Biochemist: What surface does the binder cover on this bacterial HTH ArsR-type domain-containing protein? These are the starting sequences.

Target: MDSSHAVRALSALSQETRLAVFRLLVRAGSEGLAAGRIAEALGVALPTLSFHLKELAQAGLVTSRAQSRFVIYTADYDQMSALLGFLTENCCRGIAAADPATDACCEPVGACEGTPS

Minibinder, 69 residues: SSMEAVKVALELAEALAKGGGTEELLEIVRSSDLSEKLKEVLERAIKSGDPEEFRKAFKALLEKMFFGS

A model of the two together, with the target as the first chain:
């Protein structure tokens, strides 16, 4: 995950409704939820929810699948893991320039600068 | 709050995208409304540069975002 992708994902979560939707889907696990159930749980009108689900999907945070006549939304766990990896690796970059002992966290400055996540 | 955790994570990510250093990251954490325990864990990681401390700190931050009350 590069910095542009990480910022877009966090920006998509920086809205009360989108954060609430995402958290609900994380709790629902791999089963996910249909849009009608999400709307009912959060008290949000379906057109408003559809907009927010689109924003979350465009940021790579949710995926959807057809199941019978419903569309089921799920949180993308691989994207959550990738976000953790980005923050961990890139917080070390400035520190690594001053201390080579942080090799396990981040490569020496040249390598970290050459391959930002 | 969970929204505060999102704001802090976003500010840290934006600072990192611009090549921000230790001092900028510490200021973001110190000026936040995160719990004192979470601030302490984040500051310790940023000051130490220890990969284990970073993973622990950011895992705690993301858990607050997604599972915290």
């Amino acid at each position: 995950m590069d910095s542009s992708h990480a910022v877009r994902a966090l920006s998509a979560l920086s809205q009360e409704t989108r954060l609430a939707v995402f958290r609900l889907l994380v709790r629902a696990g791999s089963e996910g939820l249909a849009a009608g159930r999400i709307a009912e749980a959060l008290g949000v009108a379906l057109p408003t929810l559809s907009f927010h689900l689109k924003e979350l999907a465009q940021a790579g945070l949710v995926t959807s699948r057809a199941q019978s006549r419903f569309v089921i939304y799920t949180a993308d766990y691989d994207q959550m893991s990738a976000l953790l990896g980005f923050l961990t690796e890139n917080c070390c970059r400035g520190i690594a320039a001053a201390d080579p002992a942080t090799d396990a966290c981040c490569e020496p400055v040249g390598a970290c600068e050459g391959t930002p996540s | 709050s969970s929204m505060e955790a999102v704001k802090v994570a976003l500010e840290l990510a934006e600072a990192l995208a611009k090549g921000g250093g230790t001092e900028e990251l510490l200021e973001i954490v110190r000026s936040s409304d995160l719990s004192e325990k979470l601030k302490e864990v984040l500051e310790r990681a940023i000051k130490s540069g220890d990969p284990e401390e970073f993973r622990k700190a950011f895992k705690a931050l993301l858990e607050k975002m997604f599972f915290g009350s």

Structural biologist: It covers a largely hydrophobic helical surface. Binder helix 1 lies along the target's V7 to L19, while helix 4 runs across M80 to C92 and ends near F22, R23 and V26. All structures and binding outcomes here come from computation, not experiment. We compare each mutant with the reference, meaning the best design so far.

Biochemist: What happens with L10I+L25K+P51G?

Structural biologist: Binder L10 sits against target V7, L10 and S11, binder L25 against C91, and binder P51 grazes T88 and C105. Predicted binding is much weaker, with no reliable pose. Altered branching, a charge beside a hydrophobic patch or a looser backbone could each contribute.

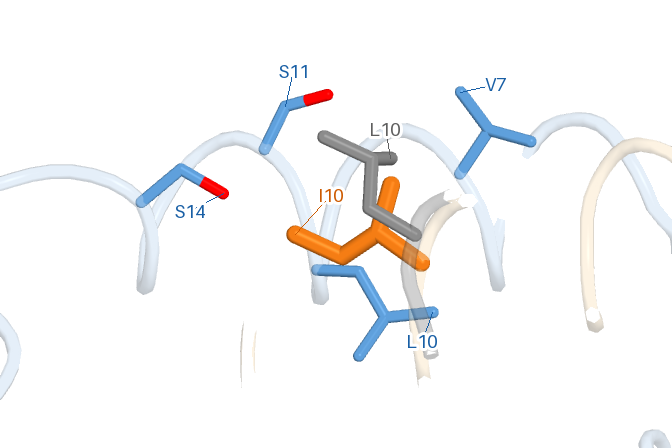
Binder L10I, laid onto the earlier design's pose, near target V7, L10, S11 and S14, with the old side chain gray, the new one orange and target residues blue. Here and below, any dashes link polar atoms that lie close in one sampled model; some don't hold up in repeat predictions, and the text doesn't count them.

Biochemist: And A17N+G68Q?

Structural biologist: Binder A17 just reaches target S3, and the backbone of binder G68 hydrogen-bonds to target R23. The calculation disfavors this pair and leaves its placement uncertain. Glutamine might restrict a backbone shape that glycine allows, but asparagine could equally be responsible.

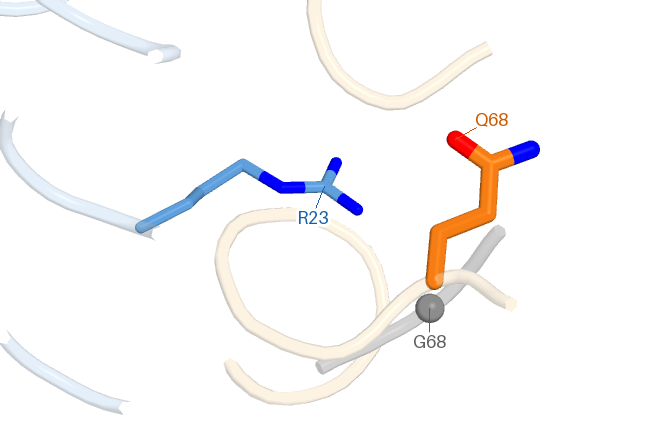
Binder G68Q beside target R23.

Biochemist: What about A17L by itself?

Structural biologist: It replaces the same alanine at the edge of target S3. The mutant is predicted to bind worse. Leucine does rest against S3, and binder K59 and L62 pick up target L84 and L83, so the contacts don't explain the loss. Both mutants with a larger residue here are disfavored, which may reflect limited room.

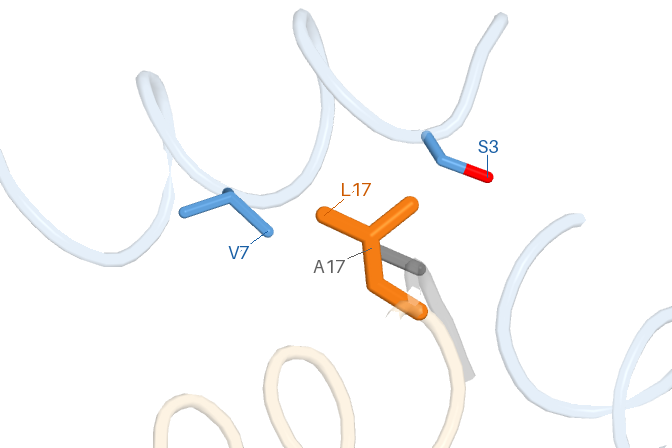
Binder A17L with target S3 and V7.

Biochemist: How does F54L fare?

Structural biologist: Binder F54, in helix 4, lies against target C91, C92 and I95. Predicted affinity increases greatly, making this the reference. Leucine keeps both cysteines and gives up I95. Elsewhere, binder L16 reaches target L87, K59 reaches L84 and L62 reaches L83. A smaller hydrophobic side chain probably lets the helices settle more comfortably on the target.

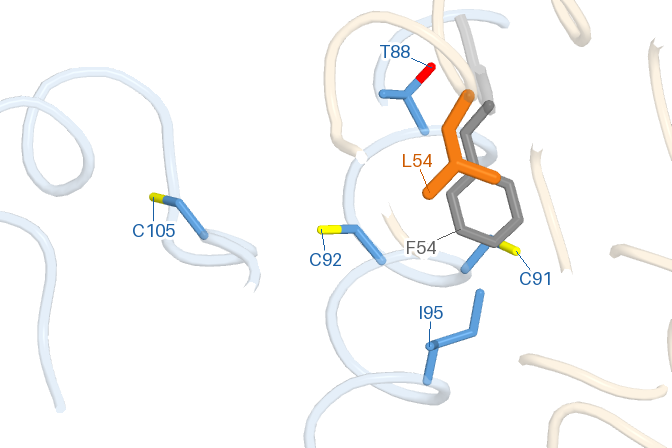
Binder F54L among target T88, C91, C92, I95 and C105.

Biochemist: What does F67H do?

Structural biologist: Binder F67 covers target V26 at the end of helix 4. With histidine, predicted binding is far weaker. The new ring only skims target R23 and V26. Being smaller and more polar, it is presumably a poor partner for valine's methyl groups.

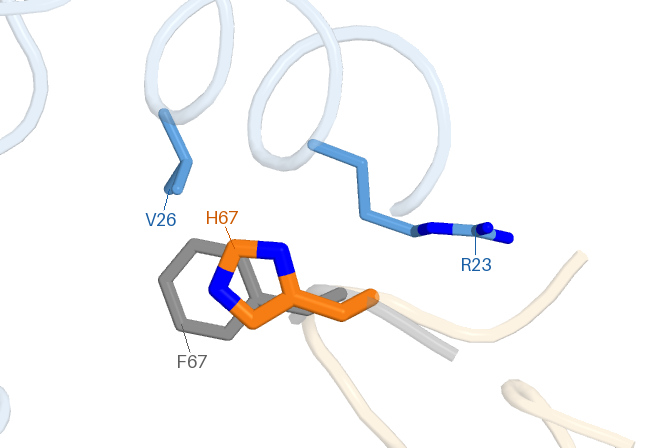
Binder F67H next to target R23 and V26.

Biochemist: Take L10D+L54R+F66L.

Structural biologist: In the reference, binder L10 meets target V7 and L10, L54 meets C91 and C92, and F66 meets L13, F22 and M80. The combination is strongly disfavored by the calculation, and no dependable complex emerges. Putting charges into hydrophobic contacts is a plausible cause, though the mutations can't be judged separately.

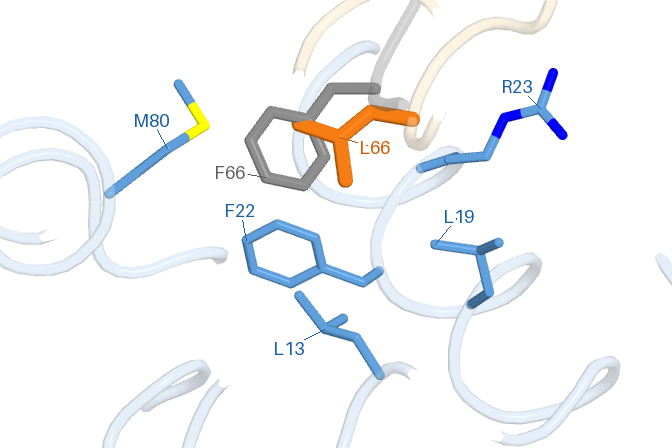
Binder F66L with target L13, L19, F22, R23 and M80.

Biochemist: What happens with L16F?

Structural biologist: Binder L16, in helix 1, touches target L87, N90 and C91. The mutant is predicted to bind much worse. Yet phenylalanine keeps those partners and adds F86, while binder A13 gains target F86 and binder L62 gains L87. The contacts offer no clear explanation, although the rigid ring may strain the fit.

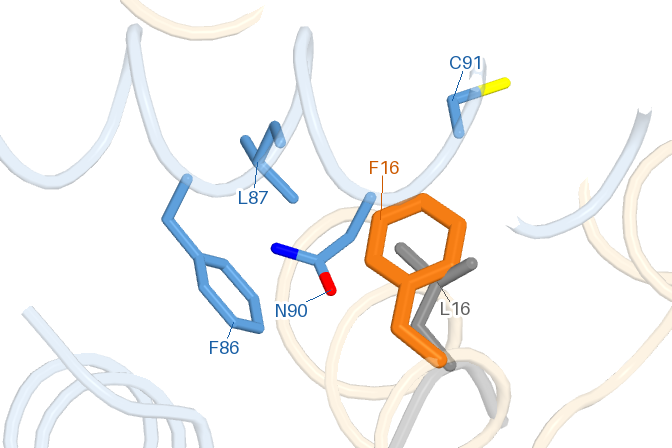
Binder L16F against target F86, L87, N90 and C91.

Biochemist: And L10F?

Structural biologist: This replaces the binder leucine facing target V7 and L10. Predicted affinity decreases sharply. The ring touches both and also S11, but binder E14 loses target V7, and a backbone hydrogen bond to target R23 shifts from binder K64 to F66. I infer that the bulk disturbs the seating of helix 1. Since the mutants containing isoleucine or aspartate also fare badly, leucine's particular shape may matter.

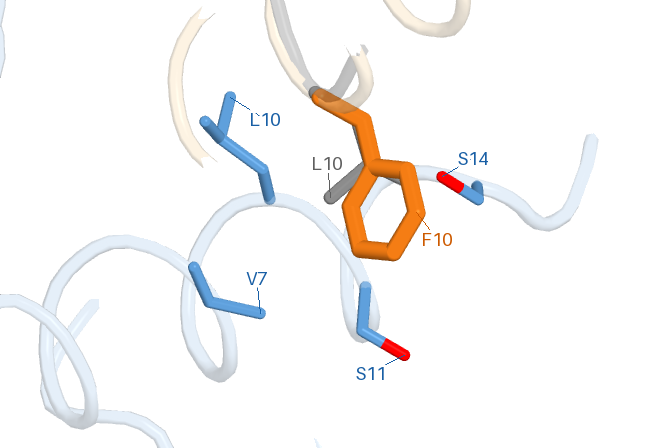
Binder L10F facing target V7, L10, S11 and S14.

Biochemist: What about V6A+L10A+L12A?

Structural biologist: Binder V6 nestles against target L13, S14 and L19, binder L10 against V7 and L10, and binder L12 brushes L87. Predicted binding is much weaker. Binder A6 keeps L19 and forms a backbone hydrogen bond to S14, but loses L13. A10 keeps only target L10, and A12 still brushes L87. Binder M65 gains target L13 and L19, apparently too little to offset the hydrophobic surface removed collectively.

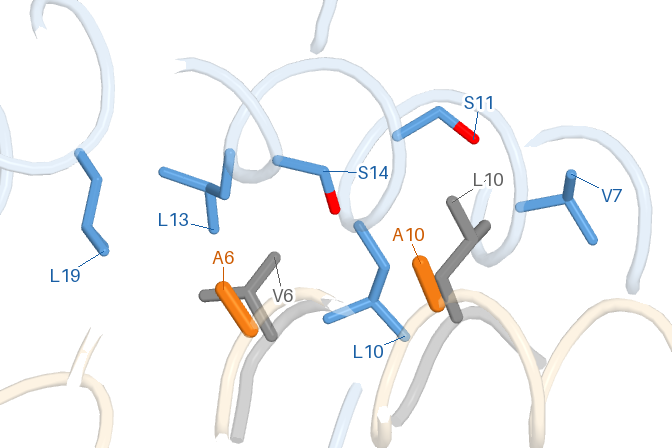
Binder V6A+L10A near target V7, L10, S11, L13, S14 and L19.

Biochemist: How does G49D+P51R compare?

Structural biologist: Binder G49, in the loop before helix 4, lightly touches target C92, I95 and A104, while P51 now rests on C92 and C105. The calculation favors the pair, and it becomes the reference. Aspartate lies against C92 and I95, whereas arginine only grazes T88, C105 and C106. Binder L16 gains target F86, and K64 loses its backbone bond to R23. Fuller contact from the loop may help, but neither mutation is tested alone.

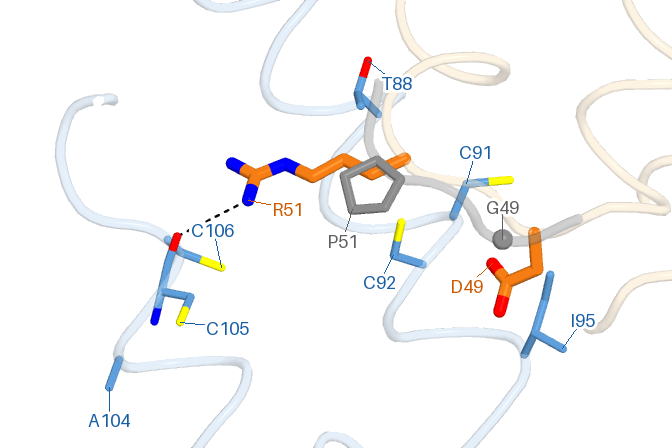
Binder G49D+P51R with target T88, C91, C92, I95, A104, C105 and C106.

Biochemist: What comes of M3Y+L10Y+F66Q?

Structural biologist: Binder M3 spans target S14, Q15, E16 and L19. Binder L10 still faces V7 and L10, and F66 faces L13, F22 and M80. This mutant is predicted to bind far worse, and its position on the target is unresolved. Tyrosine at 10 may crowd the site as phenylalanine seems to, but a ring at 3 or a polar amide at 66 could also interfere.

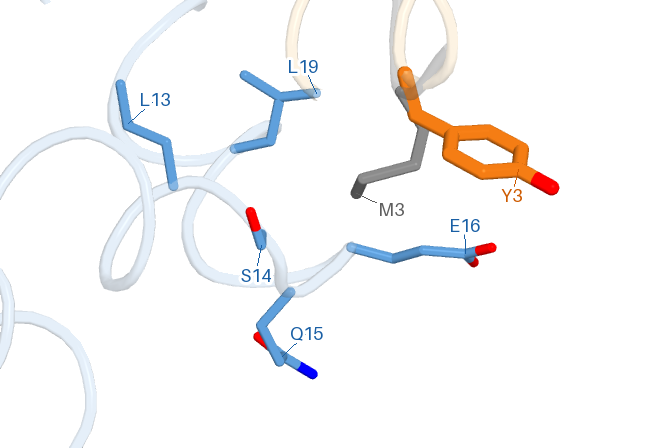
Binder M3Y, laid onto the earlier design's pose, near target L13, S14, Q15, E16 and L19.

Biochemist: And R51I?

Structural biologist: Binder R51 has only glancing contact with target T88, C105 and C106. Predicted binding is essentially unchanged, so the reference keeps arginine. Isoleucine settles against T88. Such different side chains performing alike suggests that the positive charge isn't essential in this setting.

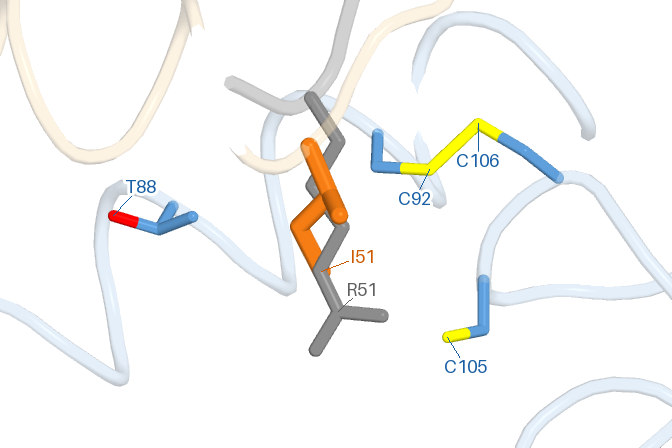
Binder R51I beside target T88, C92, C105 and C106.

Biochemist: What does F66Y do?

Structural biologist: Binder F66 sits among target L13, F22 and M80. Predicted affinity decreases. Tyrosine keeps F22 and M80 and hydrogen-bonds to the M80 backbone, but loses L13. Binder L62 gains target L87, M65 gains L13 and R55 loses L84, while a backbone bond to R23 moves from binder G68 to K64. The new hydrogen bond may not repay the cost of fitting a hydroxyl into this nonpolar site.

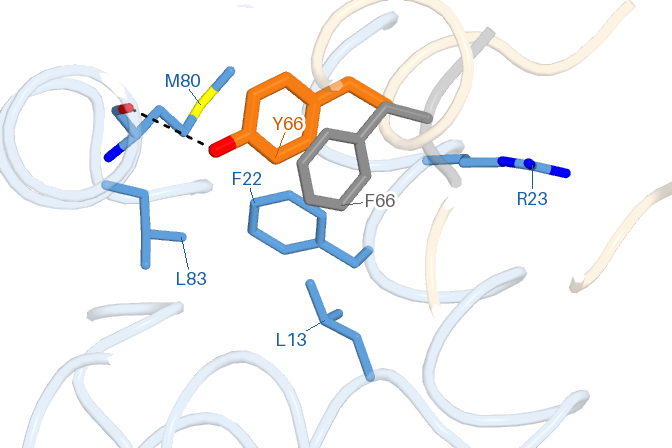
Binder F66Y among target L13, F22, R23, M80 and L83.

Biochemist: How about E52R+L62F+F66L?

Structural biologist: Binder E52 has no consistent partner on the target, L62 touches L83 and L84, and F66 again meets L13, F22 and M80. Predicted binding is stronger, and all three mutations enter the reference. Binder F62 extends across target M80, L83, L84 and L87. L66 touches F22, V26 and M80, with a backbone hydrogen bond to R23. R52 remains without a steady partner, while binder R51 gains target E89.

Positions 62 and 66 are a helical turn apart, so enlarging one and shrinking the other may fill the surface better. F66L also appears in the disfavored L10D+L54R+F66L, so its effect alone is unknown.

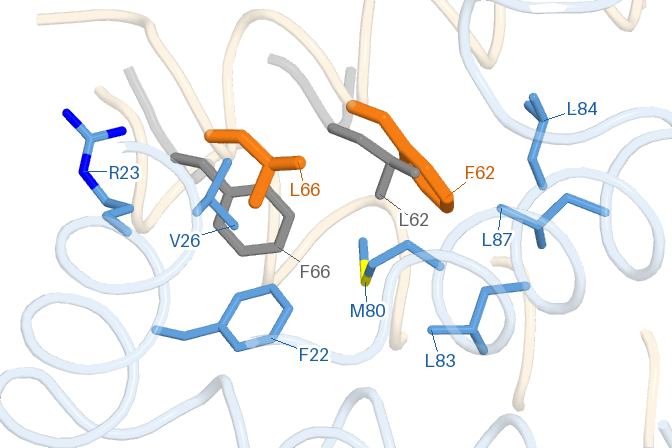
Binder L62F+F66L with target F22, R23, V26, M80, L83, L84 and L87.

Biochemist: What happens with D49E?

Structural biologist: In this reference, binder D49 touches target C92 and hydrogen-bonds to the R93 backbone. Predicted affinity stays about the same, and aspartate is retained. Glutamate touches I95 instead, while binder L16 loses target F86 and R51 loses E89. These peripheral contacts seem exchangeable at little cost.

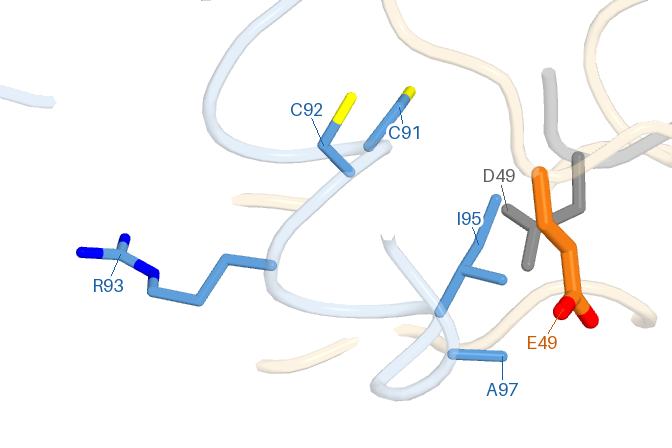
Binder D49E near target C91, C92, R93, I95 and A97.

Biochemist: And V6L?

Structural biologist: Binder V6 fits against target L13, S14 and L19. The calculation disfavors leucine here. It keeps the same partners, and binder E63 gains target V109, so the contacts leave the result unexplained. Valine may simply be the better size, although the evidence against alanine comes only from a triple mutant.

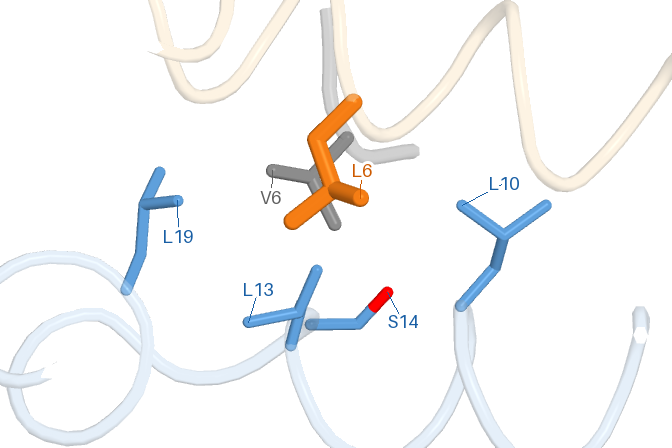
Binder V6L against target L10, L13, S14 and L19.

Biochemist: Which design is best overall?

Structural biologist: The one carrying G49D+P51R+E52R+F54L+L62F+F66L. It is predicted to bind far better than the start, with a confidently modelled interface.

Final sequence: SSMEAVKVALELAEALAKGGGTEELLEIVRSSDLSEKLKEVLERAIKSDDRRELRKAFKALFEKMLFGS

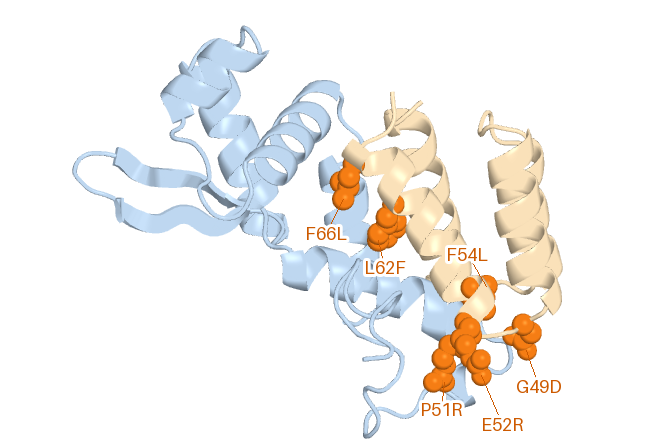
The whole final complex, with the target pale blue, the binder pale orange and side chains that differ from the start shown as orange spheres.

Biochemist: So what does this target want from a binder?

Structural biologist: The predictions favor hydrophobic side chains of carefully matched size. On binder helix 1, that means valine at 6 against target L13 and L19, leucine at 10 against V7 and L10, leucine at 16 against F86, L87, N90 and C91, and alanine at 17. Binder M3 covers target S14 to E16 and L19, though it is never varied alone.

On helix 4, they favor leucine at 54 against target C91 and C92, and phenylalanine at 67 over V26. Binder F62 and L66, introduced together with R52, cover the patch around target M80. Binder F58, never mutated, covers L87, T88 and C91, and backbone groups of binder M65, L66 and G68 hydrogen-bond to target R23. The rim is more tolerant, accepting either acid at 49 and isoleucine at 51, even though R51 forms a salt bridge with target E89 in the final model.

The predictions argue against aromatic rings at binder positions 10, 16 and 54, extra bulk at 6 and 17, and more polar rings at 66 and 67. Combinations that put charges into the hydrophobic contacts or trim them to alanine are also disfavored.